A patch of protein that mixes oily side chains, charged side chains and exposed backbone poses an awkward problem: a binder has to cover the nonpolar parts without stranding polar groups away from water. The site on toxin YoeB from the Microgenomates group is such a patch, and the binder here is a nanobody (VHH). All structures are computed, and every effect on binding is a judgment drawn from a model's rating of the interface, not a measurement.

Target sequence: MEILPLSEKVKNKIEKQGLRRKFDKQTKLLINNLKHPGLNIELLEPREYGIYSFRIDIKHRALFVFRPDKQAVEILAITLHYR

Starting nanobody: EVQLLESGGGEVQPGGSLRLSCAASGFTFSLYTMSWYRQAPGKQREWVSEIAFSVLTDYAESVKGRFTISRDNAKNTLYLQMSSLRAEDTAVYYCAKRERLSGNRVIFHWGQGTLVTVKP

In silico complex, binder last:
């Protein structure tokens, strides 16, 4: 399983917030072990959309979806905490 | 063509248990998130549980601790173990597969449903 190429919006947010190194670490964990406690994966409401989040650091999370058709994960956004 | 066929419904006393099954075909089962939904008479269909891969599970608050979702990827079968059943659990239970069209756009494929009746 791989990470799909990041959109320009997501890339710019990662760079603006200085998150490149932490993001890369967490995506390696995601691909290798979905149950890794450092990821803190959560399913967002409305649950029927299948949008999850994983922890990047204490302040930031990435929103993502599974893309089984591409055998990959698609990163949708970077956000501050849950909302 | 995606096909989902539920079974295992029936009548049960309060406090009883049932195990629902969903036989799946027409797609690579192990790659897709699978879900259970239910619809009580006169109510909207509601989400009950989902499982992504064999490891990421989640449940509606009303069923946590009583229901367990699982899957056997070798048999293309989704399960819902229901325990401590209550009258409010009476519903038609549906197996569902989420198909993602784009980032946040999805559609569902549904089974025909299996009826669970919890008698007084």
């Amino acid at each position: 399983m791989e990470i799909l190429p990041l959109s320009e919006k997501v890339k710019n947010k990662i760079e603006k917030q200085g998150l490149r190194r932490k993001f890369d670490k967490q995506t390696k964990l995601l691909i290798n072990n979905l149950k890794h406690p450092g990821l803190n994966i959560e399913l967002l409401e409305p649950r029927e959309y299948g949008i999850y989040s994983f922890r990047i650091d204490i302040k930031h999370r990435a929103l993502f979806v599974f893309r089984p058709d591409k055998q990959a994960v698609e990163i949708l956004a970077i956000t501050l905490h849950y909302r | 063509e995606v096909q989902l066929l539920e079974s295992g419904g029936g009548e049960v006393q309060p406090g009883g248990s049932l195990r629902l099954s969903c036989a799946a075909s027409g797609f690579t089962f192990s790659l897709y998130t699978m879900s259970w939904y239910r619809q009580a008479p006169g109510k909207q269909r509601e989400w009950v549980s989902e499982i992504a891969f064999s490891v990421l599970t989640d449940y509606a608050e009303s069923v946590k601790g009583r229901f367990t979702i699982s899957r056997d990827n070798a048999k293309n079968t989704l399960y819902l173990q229901m325990s401590s059943l209550r009258a409010e659990d009476t519903a038609v239970y549906y197996c569902a597969k989420r198909e993602r069209l784009s980032g946040n756009r999805v559609i569902f494929h549904w089974g025909q449903g299996t009826l669970v009746t919890v008698k007084p």

Residues are numbered sequentially along each chain, not by an antibody scheme. The nanobody's CDR1 loop lies by target P68, CDR2 covers a surface that includes target L34, L43 and F66, and CDR3 meets the target stretch from R47 to G50. Each round makes one or more swaps in the running best, initially the starting nanobody.

What does R100Y do in CDR3? The design ranks far lower. Binder R100 hydrogen-bonds to the backbone of target Y49 and G50 and rests against V65 and R67, whereas the tyrosine variant cannot be placed reliably on the target. A rigid ring with a hydroxyl probably cannot stand in for arginine's flexible chain and fan of hydrogen-bond donors.

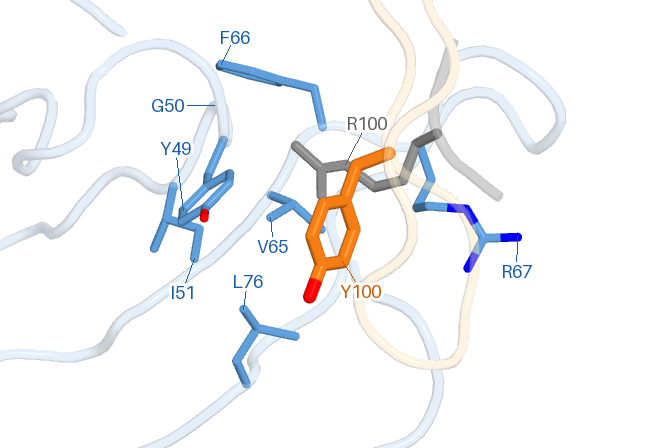
R100Y, with the old side chain in gray, the new one in orange, and target residues including Y49, G50, V65 and R67 in blue. These views use one predicted model apiece and draw its polar contacts as dashes; the description keeps to bonds found in a majority of the models.

How does Y32I+R100Y+G103V fare? The predicted effect is strongly negative. Besides changing R100, this round alters binder Y32, which lies against target P68, and binder G103, which grazes target V65, E74 and L76. No dependable binding arrangement emerges. Since R100Y alone is damaging enough, the other swaps cannot be judged.

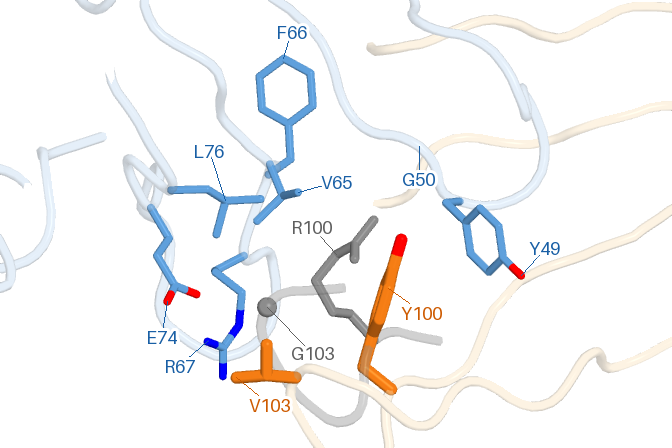
R100Y and G103V, laid onto the earlier design's pose, near target Y49, G50, V65, E74 and L76.

What about a leucine, with R100L? It is predicted to bind much more weakly, and its position on the target is uncertain. Leucine could in principle offer nonpolar contact to target V65, but its side chain cannot hydrogen-bond to the Y49 and G50 backbone. That suggests arginine's polar tip matters here.

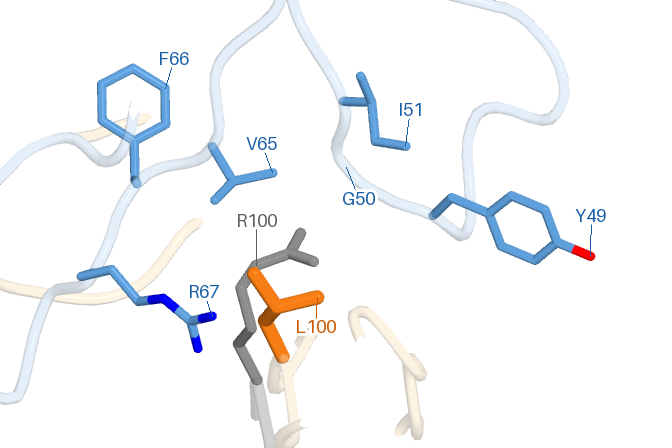
R100L beside target Y49, G50, V65 and R67.

What happens with F53A in CDR2? This swap is predicted to be very harmful. The ring of binder F53 sits against target M1, L34 and F66, a nonpolar cluster, and with alanine the model finds no convincing fit. A lone methyl group is probably too short to cover that surface.

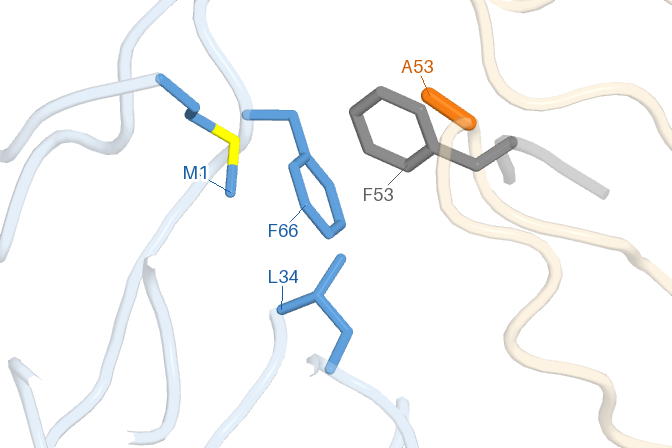
F53A with target M1, L34 and F66.

How does a charge reversal in CDR2, E50K, play out? The variant ranks far below the running best. Binder E50 touches target L43 and hydrogen-bonds to target Y52, while the lysine version has no well-defined placement. Glutamate can accept a hydrogen bond from a tyrosine hydroxyl and lysine cannot, and a positive charge may also be unwelcome near target R47.

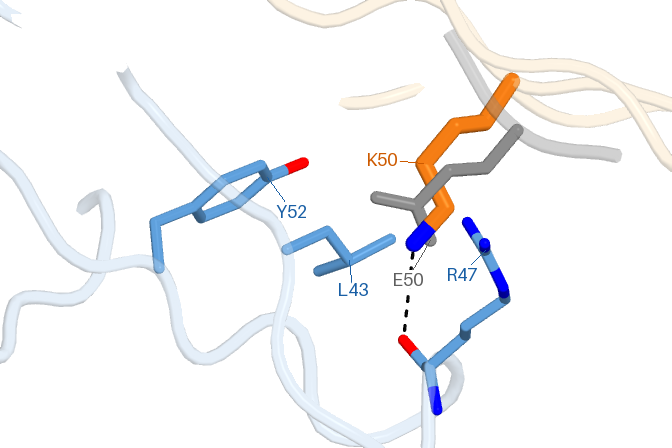
E50K among target L43, R47 and Y52.

What comes of R98F in CDR3? Predicted binding is much weaker. Binder R98 hydrogen-bonds to the backbone of target R47 and E48 and leans on Y49 and G50. Phenylalanine has no side-chain donor for backbone carbonyls, which may be why the modelled complex loses its definition.

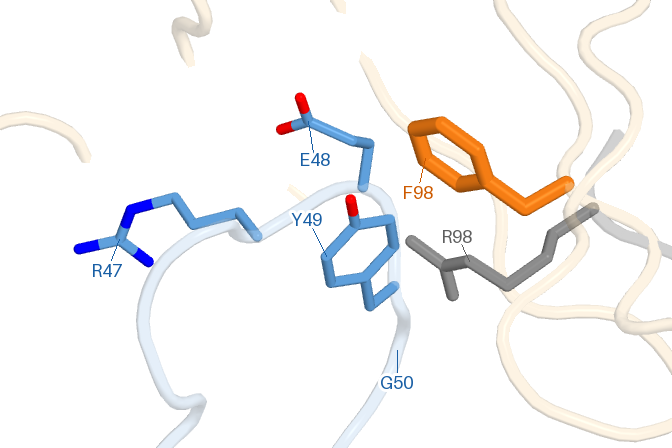
R98F next to target R47, E48, Y49 and G50.

And a smaller, polar ring, with R98H? The predicted effect is again strongly negative, with no trustworthy contacts to inspect. Histidine can donate a hydrogen bond, but it is shorter than arginine and mostly neutral. Engaging the backbone of target R47 and E48 seems to take reach or charge as well as polarity.

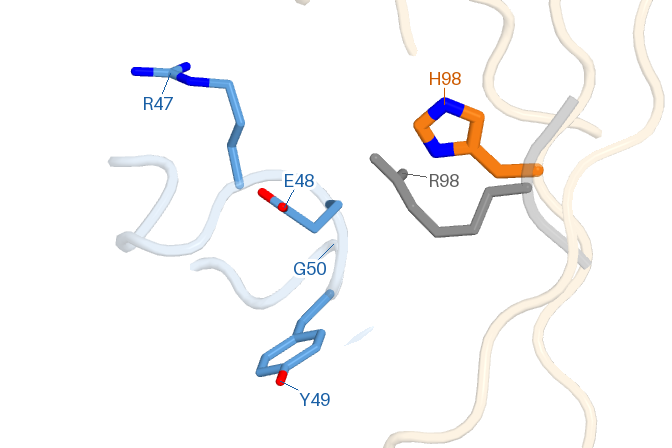
R98H alongside the target stretch from R47 to G50.

Where does T33A+L56D+R100N land? It ranks far lower, and the nanobody's placement is unresolved. Binder T33 only brushes target Y52, but binder L56 lies against target L34, I41 and F66. Aspartate puts a charge in that oily spot, while asparagine shortens the reach of position 100 toward the target backbone. Either could be costly, and this round cannot separate the swaps.

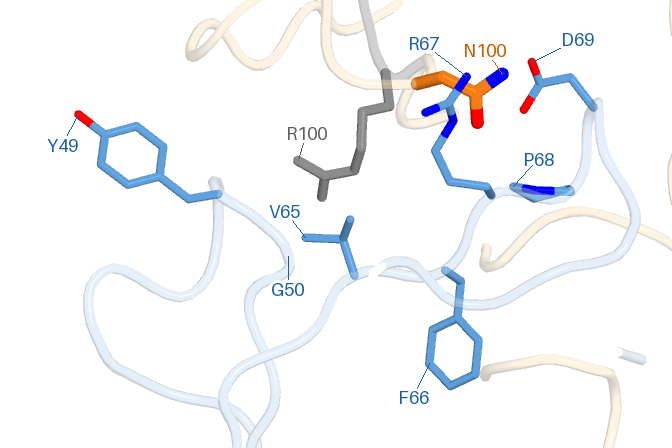
R100N near target Y49, G50, V65 and R67.

What is the effect of R98Y? It is predicted to be very harmful, leaving no clear binding geometry. Tyrosine's hydroxyl apparently does not replace the bonds from binder R98 to the backbone of target R47 and E48. The starting nanobody is still the running best.

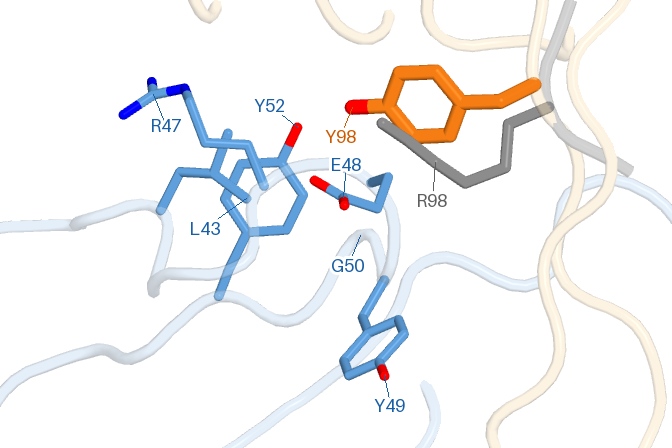
R98Y with target R47, E48, Y49, G50 and Y52.

How does an acid in CDR2, F53E, fare? It ranks higher and becomes the running best. Binder E53 keeps the contacts with target L34 and F66 but gives up M1. Elsewhere, binder W47 gains contact with target L43, and binder L31 leaves target P68. Glutamate's methylene groups may supply the packing that alanine lacks while its charged end stays in water, although the contacts do not clearly explain its advantage over phenylalanine.

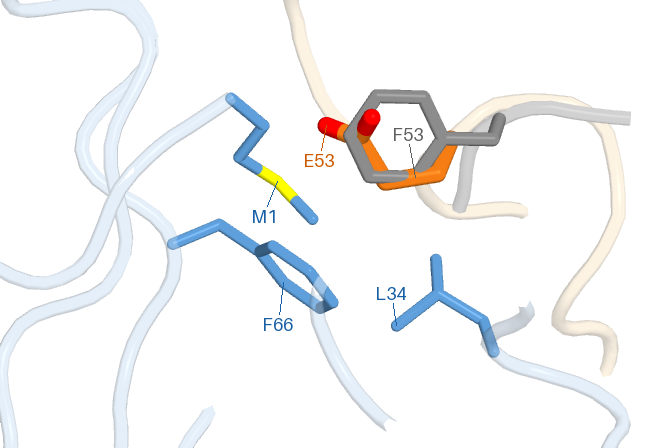
F53E beside target M1, L34 and F66.

What follows from D58N, an acid-to-amide swap in CDR2? The design is predicted to bind more tightly, so N58 joins E53 in the running best. Binder D58 only skims target L43, whereas N58 settles against it. A neutral amide is plausibly easier to hold beside a leucine than a strongly hydrated carboxylate. Binder L56 also picks up target Y52, while binder R98 loses its hydrogen bond to the target R47 backbone.

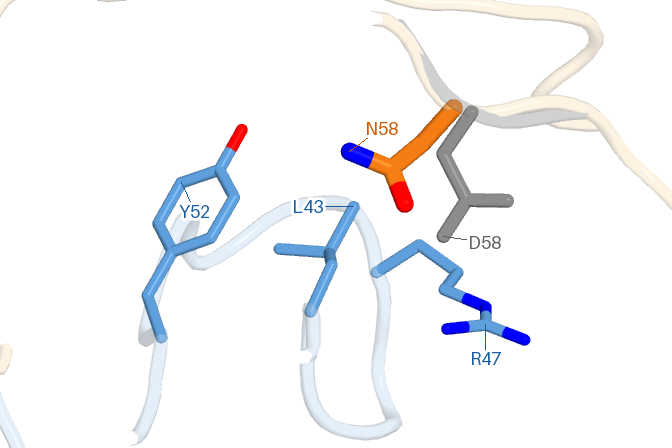
D58N near target L43, R47 and Y52.

What does Y32W+R98L+F108Y do? It ranks far below the running best, with no reliable fit to the target. The round enlarges binder Y32, next to target P68, and adds a hydroxyl to binder F108, next to target E48. Leucine also cannot keep the bond from binder R98 to the E48 backbone. Earlier rounds make that the likeliest cause, though it is not isolated here.

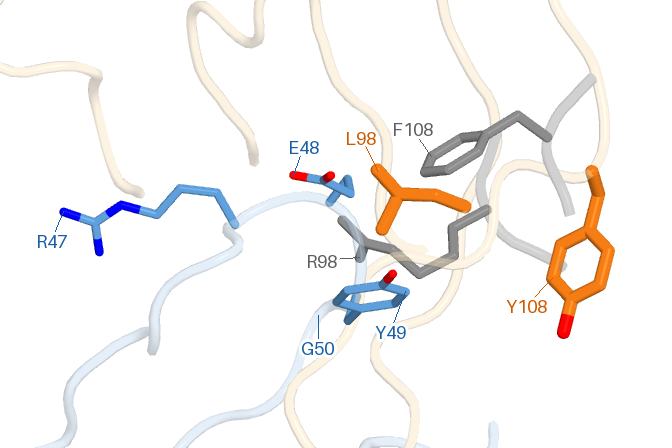
F108Y and R98L, laid onto the earlier design's pose, by target R47, E48, Y49 and G50.

How about T33V in CDR1? The predicted effect is negative. Binder T33 has no consistent target contact, and valine, with a methyl in place of the hydroxyl, only grazes target Y52 and F66. Meanwhile binder R98 loses its bond to the target E48 backbone, and binder R100 loses contact with target R67. Threonine may therefore help indirectly, by holding CDR3 in position.

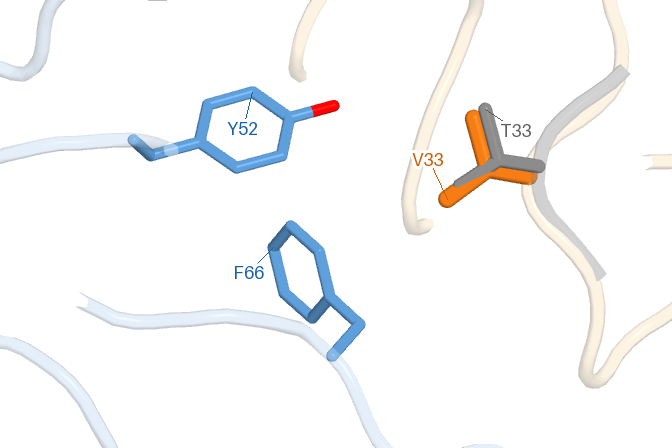
T33V with target Y52 and F66.

Where does R100F+N104V+F108H, all in CDR3, rank? Far lower, and the model cannot settle on a complex. Beforehand, binder N104 lightly touches target Y49 and binder F108 rests on target E48. Phenylalanine at 100 cannot make arginine's bonds to the target Y49 and G50 backbone, which fits the other losses at that position, but the blame cannot be apportioned.

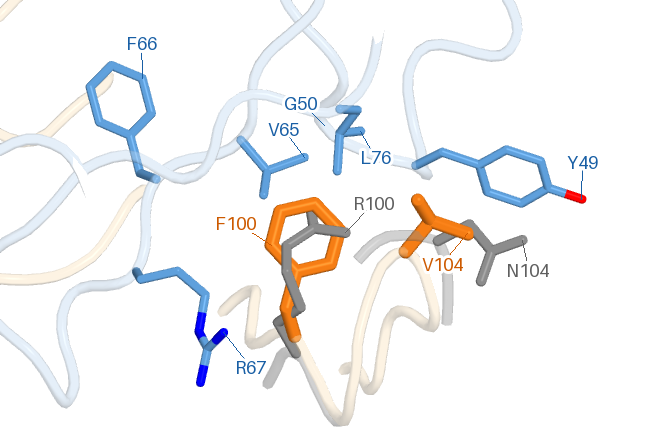
R100F and N104V near target Y49, G50, V65 and R67.

What does L56D do by itself? The variant is predicted to bind much more weakly. In the running best, binder L56 nestles against target I41, Y52 and F66, and with aspartate no credible placement remains. Burying a short, charged side chain there would probably cost it its water without offering a countercharge.

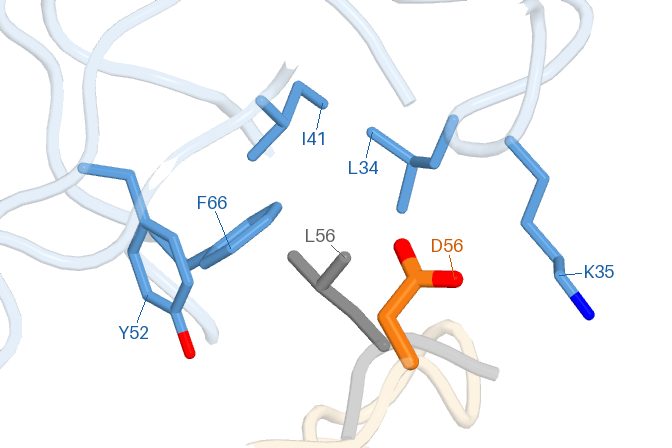
L56D, laid onto the earlier design's pose, among target L34, K35, I41, Y52 and F66.

How does Y32A+S54N+F108H turn out? The combination is predicted to be helpful, and all three swaps enter the running best. Binder A32 gives up tyrosine's contact with target P68, position 54 has no lasting target contact before or after, and binder H108 lies against target E48 as phenylalanine does. Binder Y37, in the framework, now reaches E48 too, while binder V55 loses target L34 and binder R98 loses target G50. A polar histidine may suit the acidic E48 better, but no single swap can take the credit.

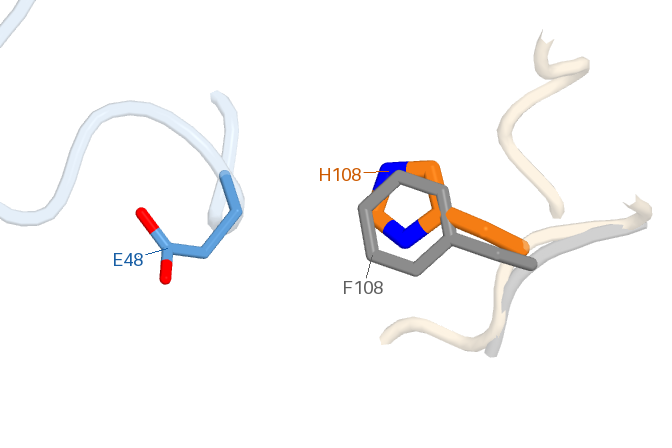
F108H beside target E48.

What happens with E50A in CDR2? It ranks far lower, so the running best keeps its glutamate. Alanine loses both the contact with target L43 and the hydrogen bond to target Y52, and a new contact between binder N104 and target I51 does not compensate. Together with E50K, this suggests that glutamate's own interactions matter, beyond any repulsion that lysine introduces.

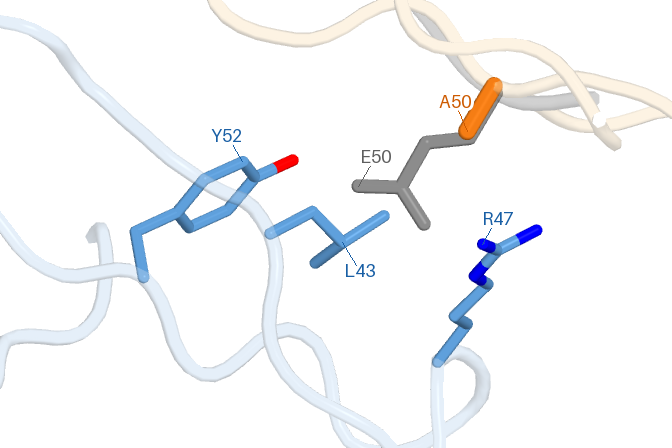
E50A with target L43, R47 and Y52.

The best design overall carries Y32A+F53E+S54N+D58N+F108H. It ranks far higher than the starting nanobody, and its interface is predicted with confidence.

Final nanobody: EVQLLESGGGEVQPGGSLRLSCAASGFTFSLATMSWYRQAPGKQREWVSEIAENVLTNYAESVKGRFTISRDNAKNTLYLQMSSLRAEDTAVYYCAKRERLSGNRVIHHWGQGTLVTVKP

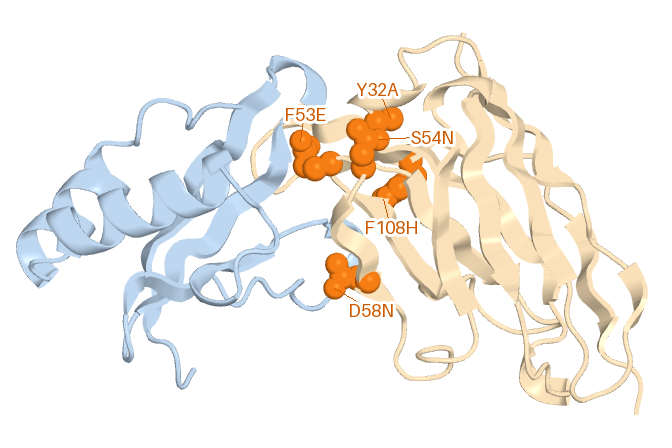
The whole final complex, with the target in pale blue, the binder in pale orange, and side chains that differ from the start as orange spheres.

Against this target, the predictions favor long, positively charged hydrogen-bond donors facing the exposed backbone. Binder R98 bonds to the backbone of target E48, and binder R100 to that of Y49 and G50, and every design that replaces either arginine ranks far lower. They also favor glutamate at binder position 50, as a partner for target Y52, and a nonpolar leucine at 56, against target I41, Y52 and F66.

Around this core, binder position 53 appears to need enough length to reach target L34 and F66, with glutamate preferred to phenylalanine. Neutral asparagine is preferred to aspartate at 58, beside target L43. Histidine at 108, next to target E48, is supported only in company with binder A32 and N54, a combination that also suggests the CDR1 contact with target P68 is dispensable.

The predictions argue against rings or shorter side chains in place of the arginines, lysine or alanine at 50, alanine at 53, aspartate at 56 and, less severely, valine at 33. Charge has to be judged position by position: binder residues 53 and 56 both touch target F66, yet glutamate is predicted to help at the former and aspartate to do great harm at the latter.